Target, a putative pterin-4-alpha-carbinolamine dehydratase from Actinomycetota: MAWHEEGSALVQDYEFGDFAGAIRFVNEVARLAEAKGHHPDILIHGWNKVRLTLSTHTSGTVTDLDRGLAADIDDL

Starting nanobody (VHH): QVQLVESGGGLVQPGGSLRLSCAASGFTFSKRGMSWVRQAPGEGFEWVSSIGVKGFTLDGDSAKGRFTTSRDDAKNTLYLQMSNLQPEDTGVYYCATNAGGNVGLNLESWGQGTQVTVSS

This is the structural model for those sequences.
């Protein structure tokens, strides 16, 4: 359940108790992303699952911005 | 060794209230997301709520408007304040650790549970 690297991105997969929970989580991730000025790819799928993908497009690699956002998300 | 011990269950009349506690030890409580799950007799497990390390909460349908989940990191204790209890809330209530620091439902360690019985 830790963040892992896939290519040039940090990825984590989540499962929630229902769709509303997944949406509430995504909204909180969005708030953190806006505050940091760094935005993930967000996929809601399977009604209650979320995949977050963090990468820095200008670098083509995982950066401290990606790791910082990941840490903020883990701190919810 | 992770240990989770639930308490505060009991017999209560419909409309009543209970506060459940979950005493945690053997891990860094303040760095773990936590969840409440319940099981009615003869039924599967039902997710009740989850709470993140800094207090972000998610509530299942059974908890919305009636139950409040909180944590006290200084006491290493998770709480479930239940109000307006109904017979359908009868069951064993478990606390559990989430696999990550977040509110996701990858539960790792479980307590033994505390019985809640709502009956006239």
């Amino acid at each position: 359940m830790a963040w892992h690297e896939e290519g040039s991105a940090l990825v984590q997969d989540y499962e929630f108790g229902d769709f509303a929970g997944a949406i509430r989580f995504v909204n909180e991730v969005a708030r953190l992303a806006e505050a940091k000025g760094h935005h993930p790819d967000i996929l809601i799928h399977g009604w209650n699952k979320v995949r977050l993908t963090l990468s820095t497009h200008t670098s083509g690699t995982v950066t401290d911005l990606d790791r910082g956002l990941a840490a903020d998300i883990d701190d919810l | 060794q992770v240990q989770l011990v639930e308490s505060g269950g009991g017999l209560v009349q419909p409309g009543g209230s209970l506060r459940l506690s979950c005493a945690a030890s053997g891990f860094t409580f303040s760095k773990r997301g936590m969840s409440w799950v319940r099981q009615a007799p003869g039924e599967g497990f039902e997710w009740v709520s989850s709470i993140g390390v800094k207090g972000f909460t998610l509530d299942g349908d059974s908890a919305k408007g009636r139950f409040t989940t909180s944590r006290d990191d200084a006491k290493n204790t998770l709480y479930l304040q239940m109000s307006n209890l109904q017979p359908e809330d009868t069951g064993v209530y478990y606390c559990a650790t989430n696999a990550g620091g977040n509110v996701g439902l990858n539960l790792e360690s479980w307590g033994q549970g505390t019985q809640v019985t709502v009956s006239s």

The site on the target comprises strand residues Gln12, Tyr14 and Glu15, loop residues Phe16 to Asp18, a helical face bearing Gly21, Arg24, Phe25 and Glu28, and both ends of the chain shown, Met1 and Ala2 and Asp74 to Leu76. Numbering is sequential along each chain and follows no antibody scheme. All structures and effects on binding come from computation, with no experimental measurement.

The starting nanobody meets the target's helical face and C-terminal residues through CDR2, and its strand through CDR3. Framework Trp47 rests on target Gly17, and framework Asp61 lies near the like charge of target Asp18. All mutations are in the nanobody. Each variant is made from and compared with the working design, the best sequence up to that point.

G104L replaces a CDR3 glycine that only grazes target Glu15 and Phe16. The mutation is predicted to diminish binding sharply, and the variant has no reliable docked position. The loop may need glycine's small size or backbone freedom where it approaches the strand.

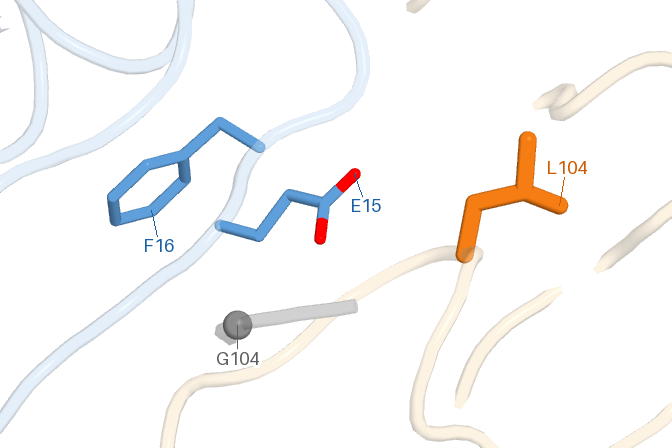
G104L beside target Glu15 and Phe16, with the variant overlaid on the earlier pose, the old side chain gray, the new one orange and target residues blue. Only one of the repeated predictions is pictured each time, with dashes for its possible hydrogen bonds; the text goes by what most predictions agree on, which may be fewer bonds.

T57P alters a CDR2 residue whose backbone hydrogen-bonds to target Arg24. A large loss of binding is predicted, again without a dependable pose. Proline restricts the backbone and lacks an amide hydrogen, so it probably disturbs the local geometry that supports this bond.

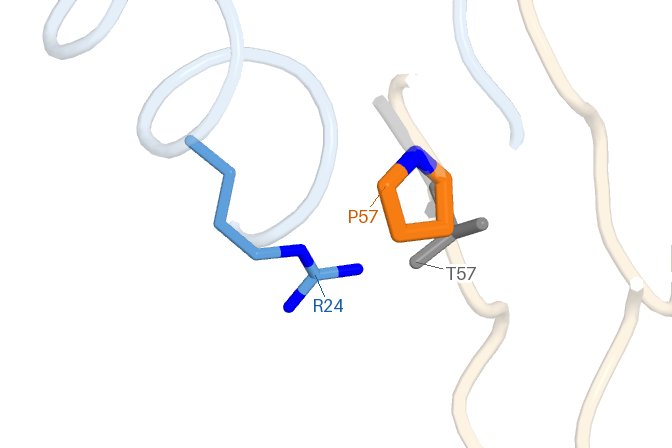
T57P with target Arg24.

In CDR3, N102Y changes an asparagine that packs against target Tyr14. It is predicted to diminish binding. Tyr102 only brushes target Tyr14 and Asp74, and although nanobody Val53 gains a backbone hydrogen bond to target Leu76, nanobody Phe56 loses both its bond and its packing there. The larger ring appears to unsettle CDR2 without making good contacts of its own.

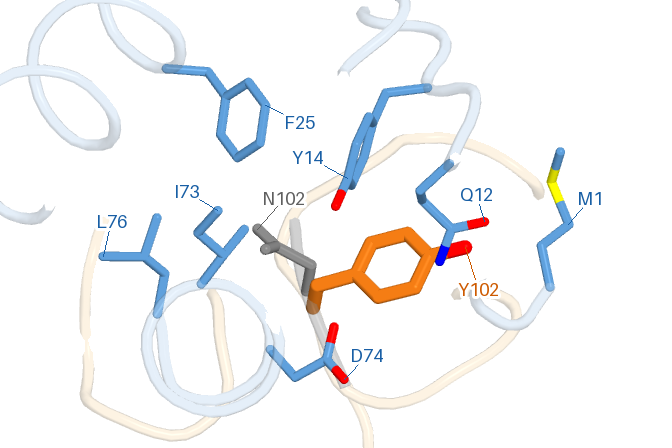
N102Y among target residues including Tyr14, Asp74 and Leu76.

L105F modifies a CDR3 leucine that packs on target Phe16 and forms a backbone hydrogen bond with Glu15. Predicted binding is essentially unchanged, and the leucine stays. Phe105 keeps both interactions and also reaches target Gly17, which suggests that another hydrophobic side chain can serve here while the backbone pairing is intact.

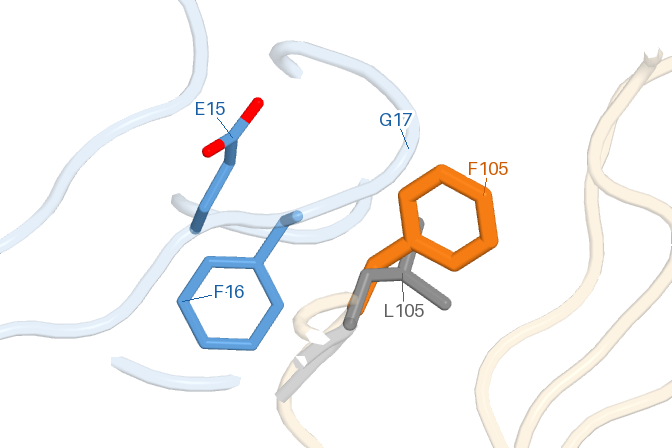
L105F with target Glu15, Phe16 and Gly17.

A99Y enlarges a CDR3 residue that scarcely reaches target Met1. The computed binding stays about level, so the mutation is not kept. Tyr99 packs against target Met1 and Ala2, but contact with a possibly mobile chain end seems to be worth little.

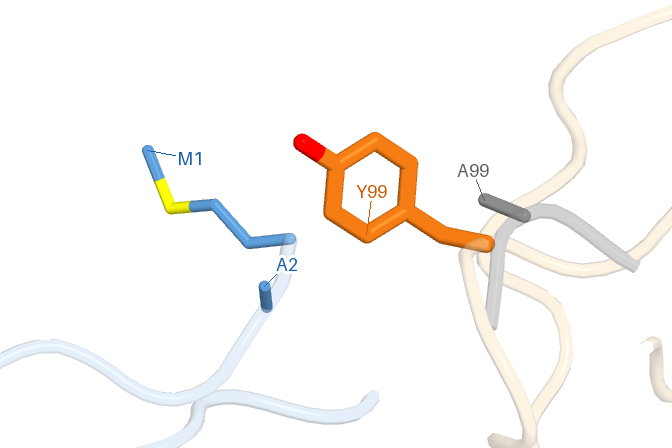
A99Y with target Met1 and Ala2.

G52T and G104R together replace two glycines, the first in marginal contact with target Leu76 and the second with Glu15 and Phe16. The pair is predicted to diminish binding greatly, and no credible complex emerges. The result agrees with a need for glycine at position 104, though the share of each mutation is unknown.

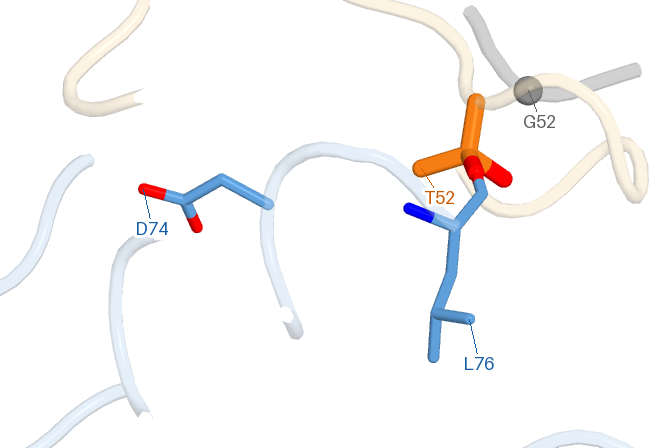
G52T with target Asp74 and Leu76.

V53P changes a CDR2 valine that rests against target Asp75. This mutation is predicted to boost binding, and the variant becomes the working design. Pro53 retains the packing, while neighboring Lys54 gains a backbone hydrogen bond to target Asp75. The proline ring plausibly holds the loop in a shape suited to pairing with the target's C-terminal segment.

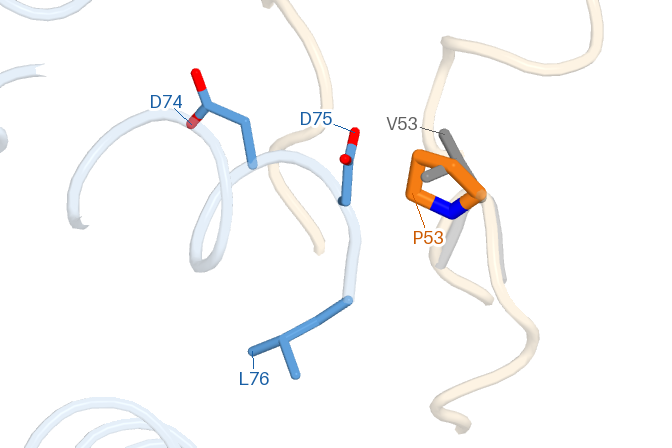
V53P with target Asp74, Asp75 and Leu76.

G104L is now tested alongside Pro53, at the glycine that lightly touches target Glu15 and Phe16. Predicted binding falls steeply. Leu104 packs on both residues and nanobody Val103 reaches target Phe16, but nanobody Leu105 loses its backbone bond to Glu15 and its packing on Phe16. The added side chain seems to displace its neighbor from the strand, trading away a more valuable interaction.

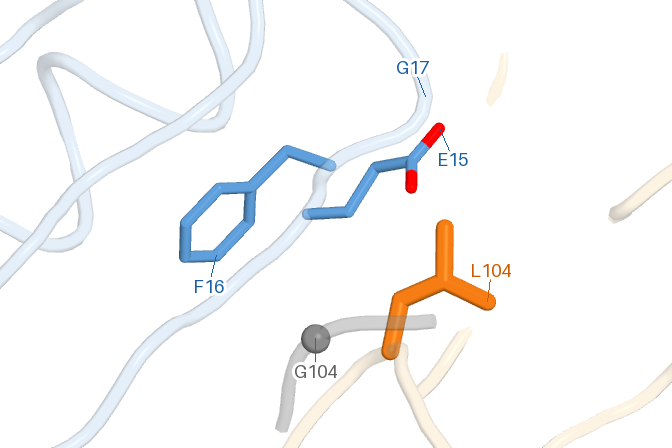
G104L with target Glu15, Phe16 and Gly17.

K54R exchanges one positive residue for another in CDR2, where the lysine packs on target Asp75 and makes backbone hydrogen bonds with Asp75 and Leu76. The exchange is predicted to diminish binding severely. Arg54 forms a salt bridge with Asp75 and keeps the packing and the Leu76 bond, but the backbone bond to Asp75 disappears, as does that between nanobody Gly55 and target Leu76. Backbone pairing apparently matters more here than an added charge pair.

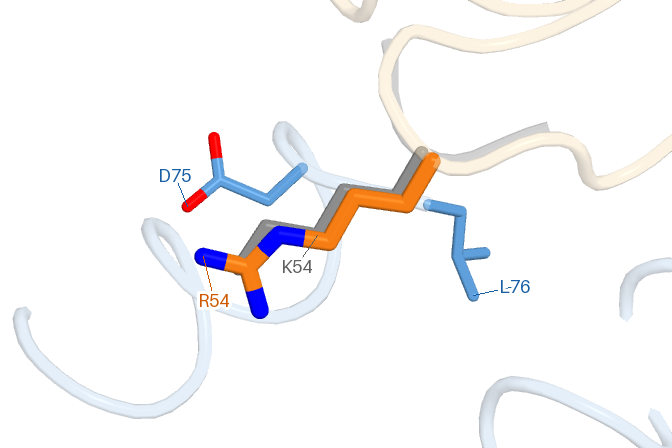
K54R with target Asp75 and Leu76.

One variant combines P53Q, at the proline lying against target Asp75, with L105P, at the leucine that bonds to target Glu15 and now packs on both Phe16 and Gly17. Binding is predicted to be far weaker, and the nanobody cannot be placed with confidence. Both loops may be disturbed, but this variant alone cannot apportion the loss.

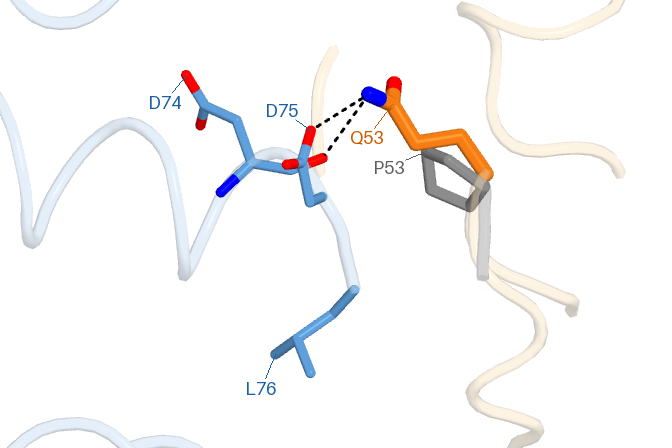
P53Q with target Asp74, Asp75 and Leu76.

F56Y adds a hydroxyl to the CDR2 ring that packs against target Arg24, Phe25, Glu28 and Leu76, at a residue whose backbone also bonds to Leu76. It is predicted to diminish binding drastically, leaving the pose uncertain. A polar group at the ring's tip may be poorly accommodated in this partly hydrophobic recess, although no contacts are available to confirm this.

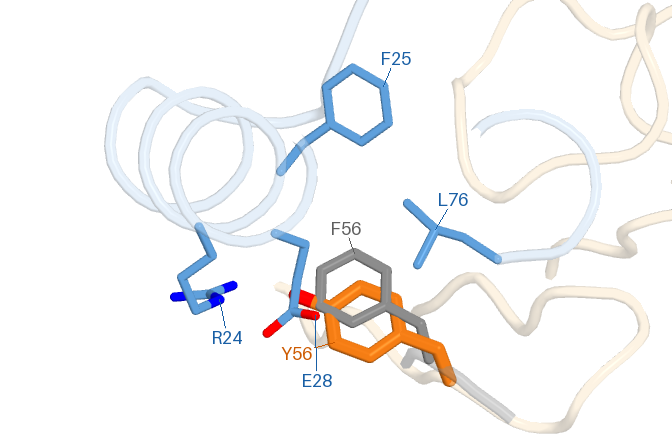
F56Y with target Arg24, Phe25, Glu28 and Leu76.

L105P alone changes the leucine paired with target Glu15 and packed on Phe16 and Gly17. The predicted loss of binding is large. Pro105 makes no persistent target contact, nanobody Asn102 leaves target Tyr14, and nanobody Gly55 loses its bond to Leu76. Proline cannot donate a backbone hydrogen bond, which likely breaks the pairing with the strand and could by itself account for the result of combining it with P53Q.

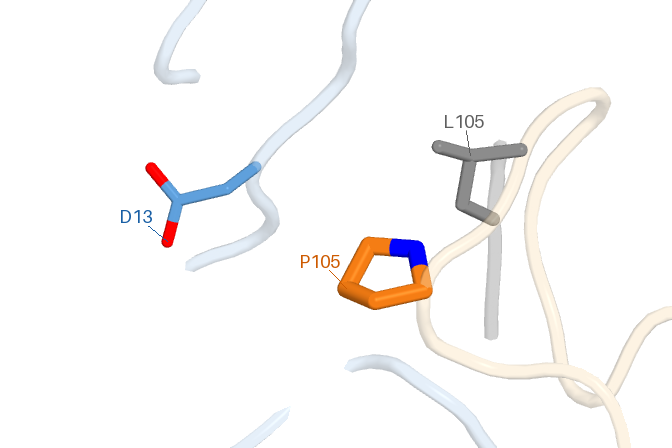
L105P near target Asp13, with the earlier binder overlaid on the new pose.

G101P replaces a CDR3 glycine that just reaches target Asp74. It is predicted to diminish binding, even though Pro101 packs against target Gln12 and Tyr14. The contacts do not explain the decline, and lost loop flexibility is only one possibility.

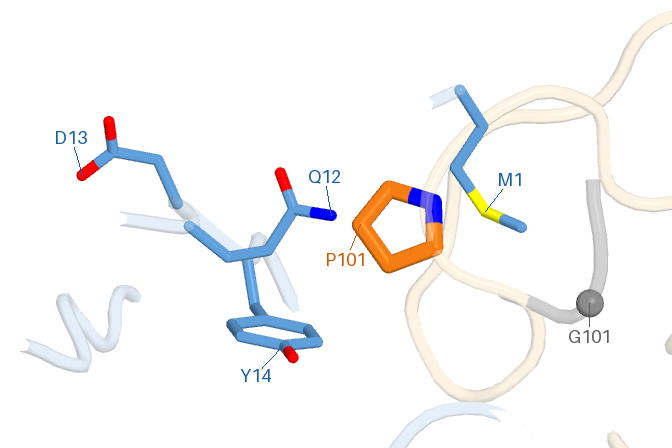
G101P near target Gln12 and Tyr14, with the earlier binder overlaid on the new pose.

G55Y and L58Y place two tyrosines in CDR2, where the glycine makes a backbone bond to target Leu76 and the leucine packs on Phe16, Gly21 and Arg24. Weaker binding is predicted. The pose shifts, with Tyr55 hardly touching target Leu76 and Tyr58 lying on target Tyr14 and Phe16. Nanobody Lys54 trades its contacts with target Asp75 for packing on Leu76, framework Trp47 leaves target Gly17, and framework Lys64 gains packing and a salt bridge with target Glu15. The combined bulk probably does not fit the original arrangement, though neither tyrosine can be singled out.

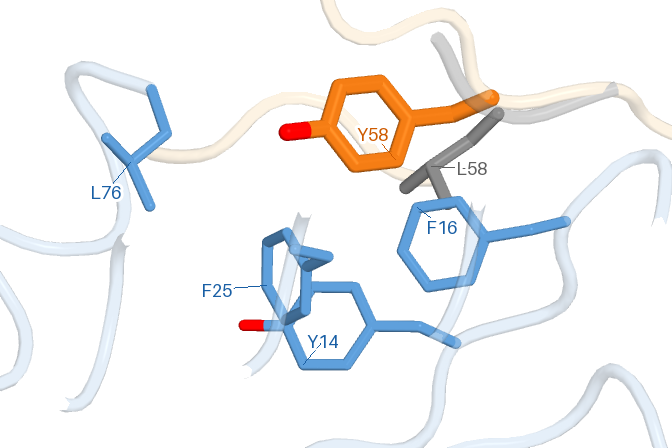
L58Y near target Tyr14, Phe16, Phe25 and Leu76, with the earlier binder overlaid on the new pose.

P53T puts a small polar residue in place of the proline that packs on target Asp75. The mutation is predicted to diminish binding. Thr53 hydrogen-bonds to the backbone of target Asp74, but nanobody Lys54 loses its backbone bond to Asp75. That bond is also absent with valine at position 53, supporting the idea that proline contributes by shaping the loop.

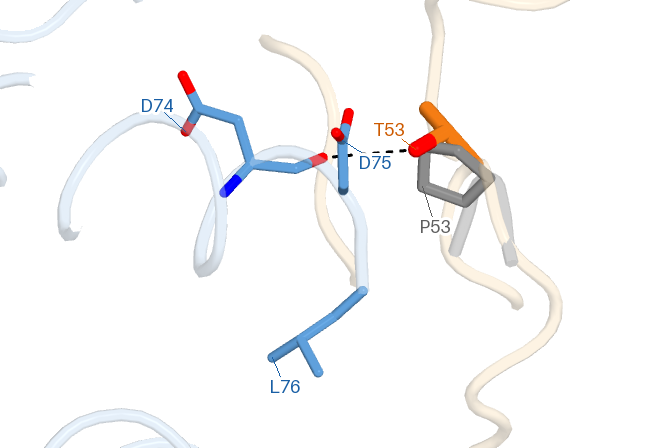
P53T with target Asp74, Asp75 and Leu76.

K54R is next paired with L58F, changing the lysine bonded to target Asp75 and Leu76 and the leucine packed on Phe16, Gly21 and Arg24. Together they are predicted to diminish binding strongly, and no well-defined pose results. K54R causes a large predicted loss on its own, so little can be concluded about Phe58.

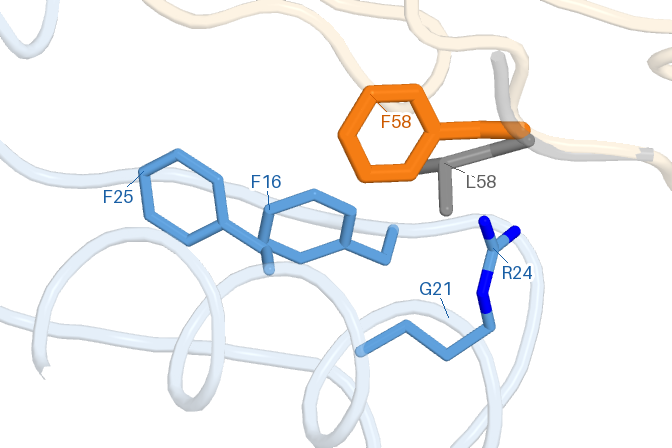
L58F near target Phe16, Gly21, Arg24 and Phe25, with the variant overlaid on the earlier pose.

F56W enlarges the ring that sits among target Arg24, Phe25, Glu28 and Leu76. Predicted binding declines, though less than with tyrosine. Trp56 preserves all of that packing and the backbone bond to Leu76, but nanobody Lys54 loses its backbone bond to target Asp75. The recess seems to admit the larger ring only at the cost of moving the adjacent backbone.

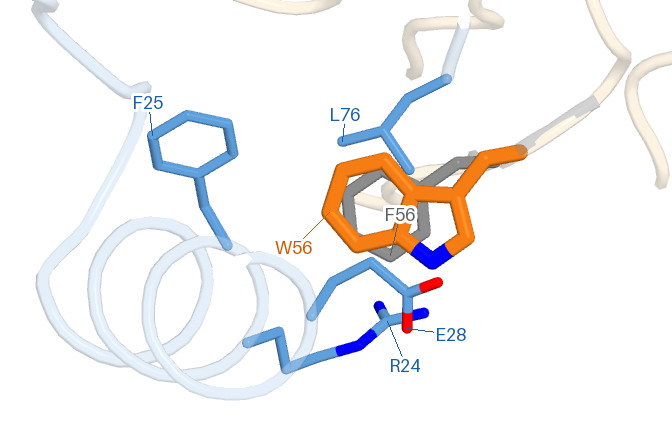
F56W with target Arg24, Phe25, Glu28 and Leu76.

V103I and L105I introduce two isoleucines into CDR3. Val103, which touched target Phe25 in the starting design, has no stable contact in the working design, while Leu105 bonds to target Glu15 and packs on Phe16 and Gly17. The pair is predicted to boost binding and is carried forward. Ile103 packs against target Tyr14, Phe16 and Phe25, and Ile105 keeps the backbone bond while packing on Glu15 and Phe16. Nanobody Asn102 exchanges its contact with target Tyr14 for a hydrogen bond to the Asp74 backbone, and framework Lys64 forms a salt bridge with target Asp18. Better filling of the aromatic patch and isoleucine's preference for an extended backbone may both help, but neither mutation is tested alone.

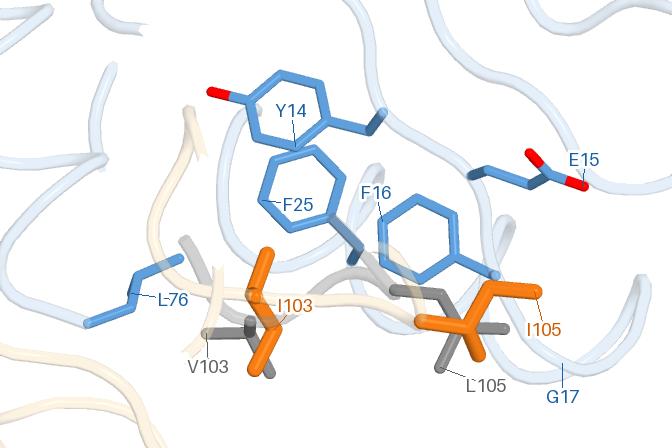
V103I and L105I among target residues including Tyr14, Glu15, Phe16 and Phe25.

The best design overall carries V53P, V103I and L105I. It has a confidently modelled interface and is predicted to bind far better than the starting nanobody.

Final sequence: QVQLVESGGGLVQPGGSLRLSCAASGFTFSKRGMSWVRQAPGEGFEWVSSIGPKGFTLDGDSAKGRFTTSRDDAKNTLYLQMSNLQPEDTGVYYCATNAGGNIGINLESWGQGTQVTVSS

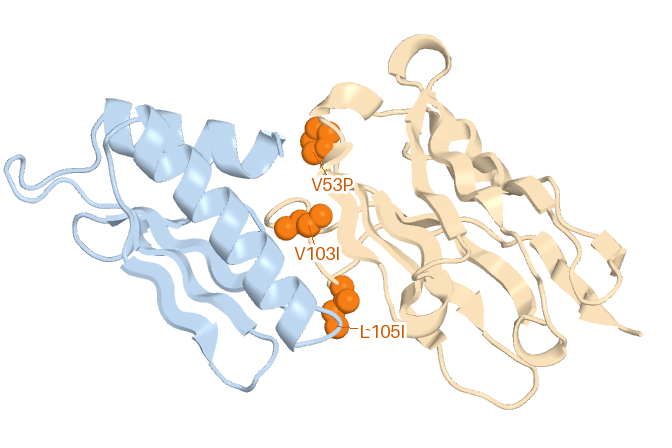
The whole final complex, with the target pale blue, the nanobody pale orange and side chains that differ from the start as orange spheres.

For this target, the predictions favor a binder that pairs its backbone with two segments and fills the hydrophobic surface between them. In CDR2, positions 54 to 56 bond to target Asp75 and Leu76, best supported by proline at 53 and by lysine rather than arginine at 54. Phenylalanine is the preferred ring at 56, against target Arg24, Phe25, Glu28 and Leu76, while nanobody Thr57 and Leu58 extend the contact along the helix. In CDR3, position 105 needs a hydrophobic residue able to keep the backbone bond to target Glu15. Isoleucines at 103 and 105 are favored as a pair over the aromatic patch of target Tyr14, Phe16 and Phe25, with glycine between them and asparagine at 102.

The predictions disfavor proline at nanobody positions 57, 101 and 105, bulky side chains at 104, tyrosine at 56 or 102, tryptophan at 56, and paired tyrosines at 55 and 58. Extra packing at the target's N-terminus brings no computed benefit, and a new side-chain contact generally does not make up for a lost backbone hydrogen bond.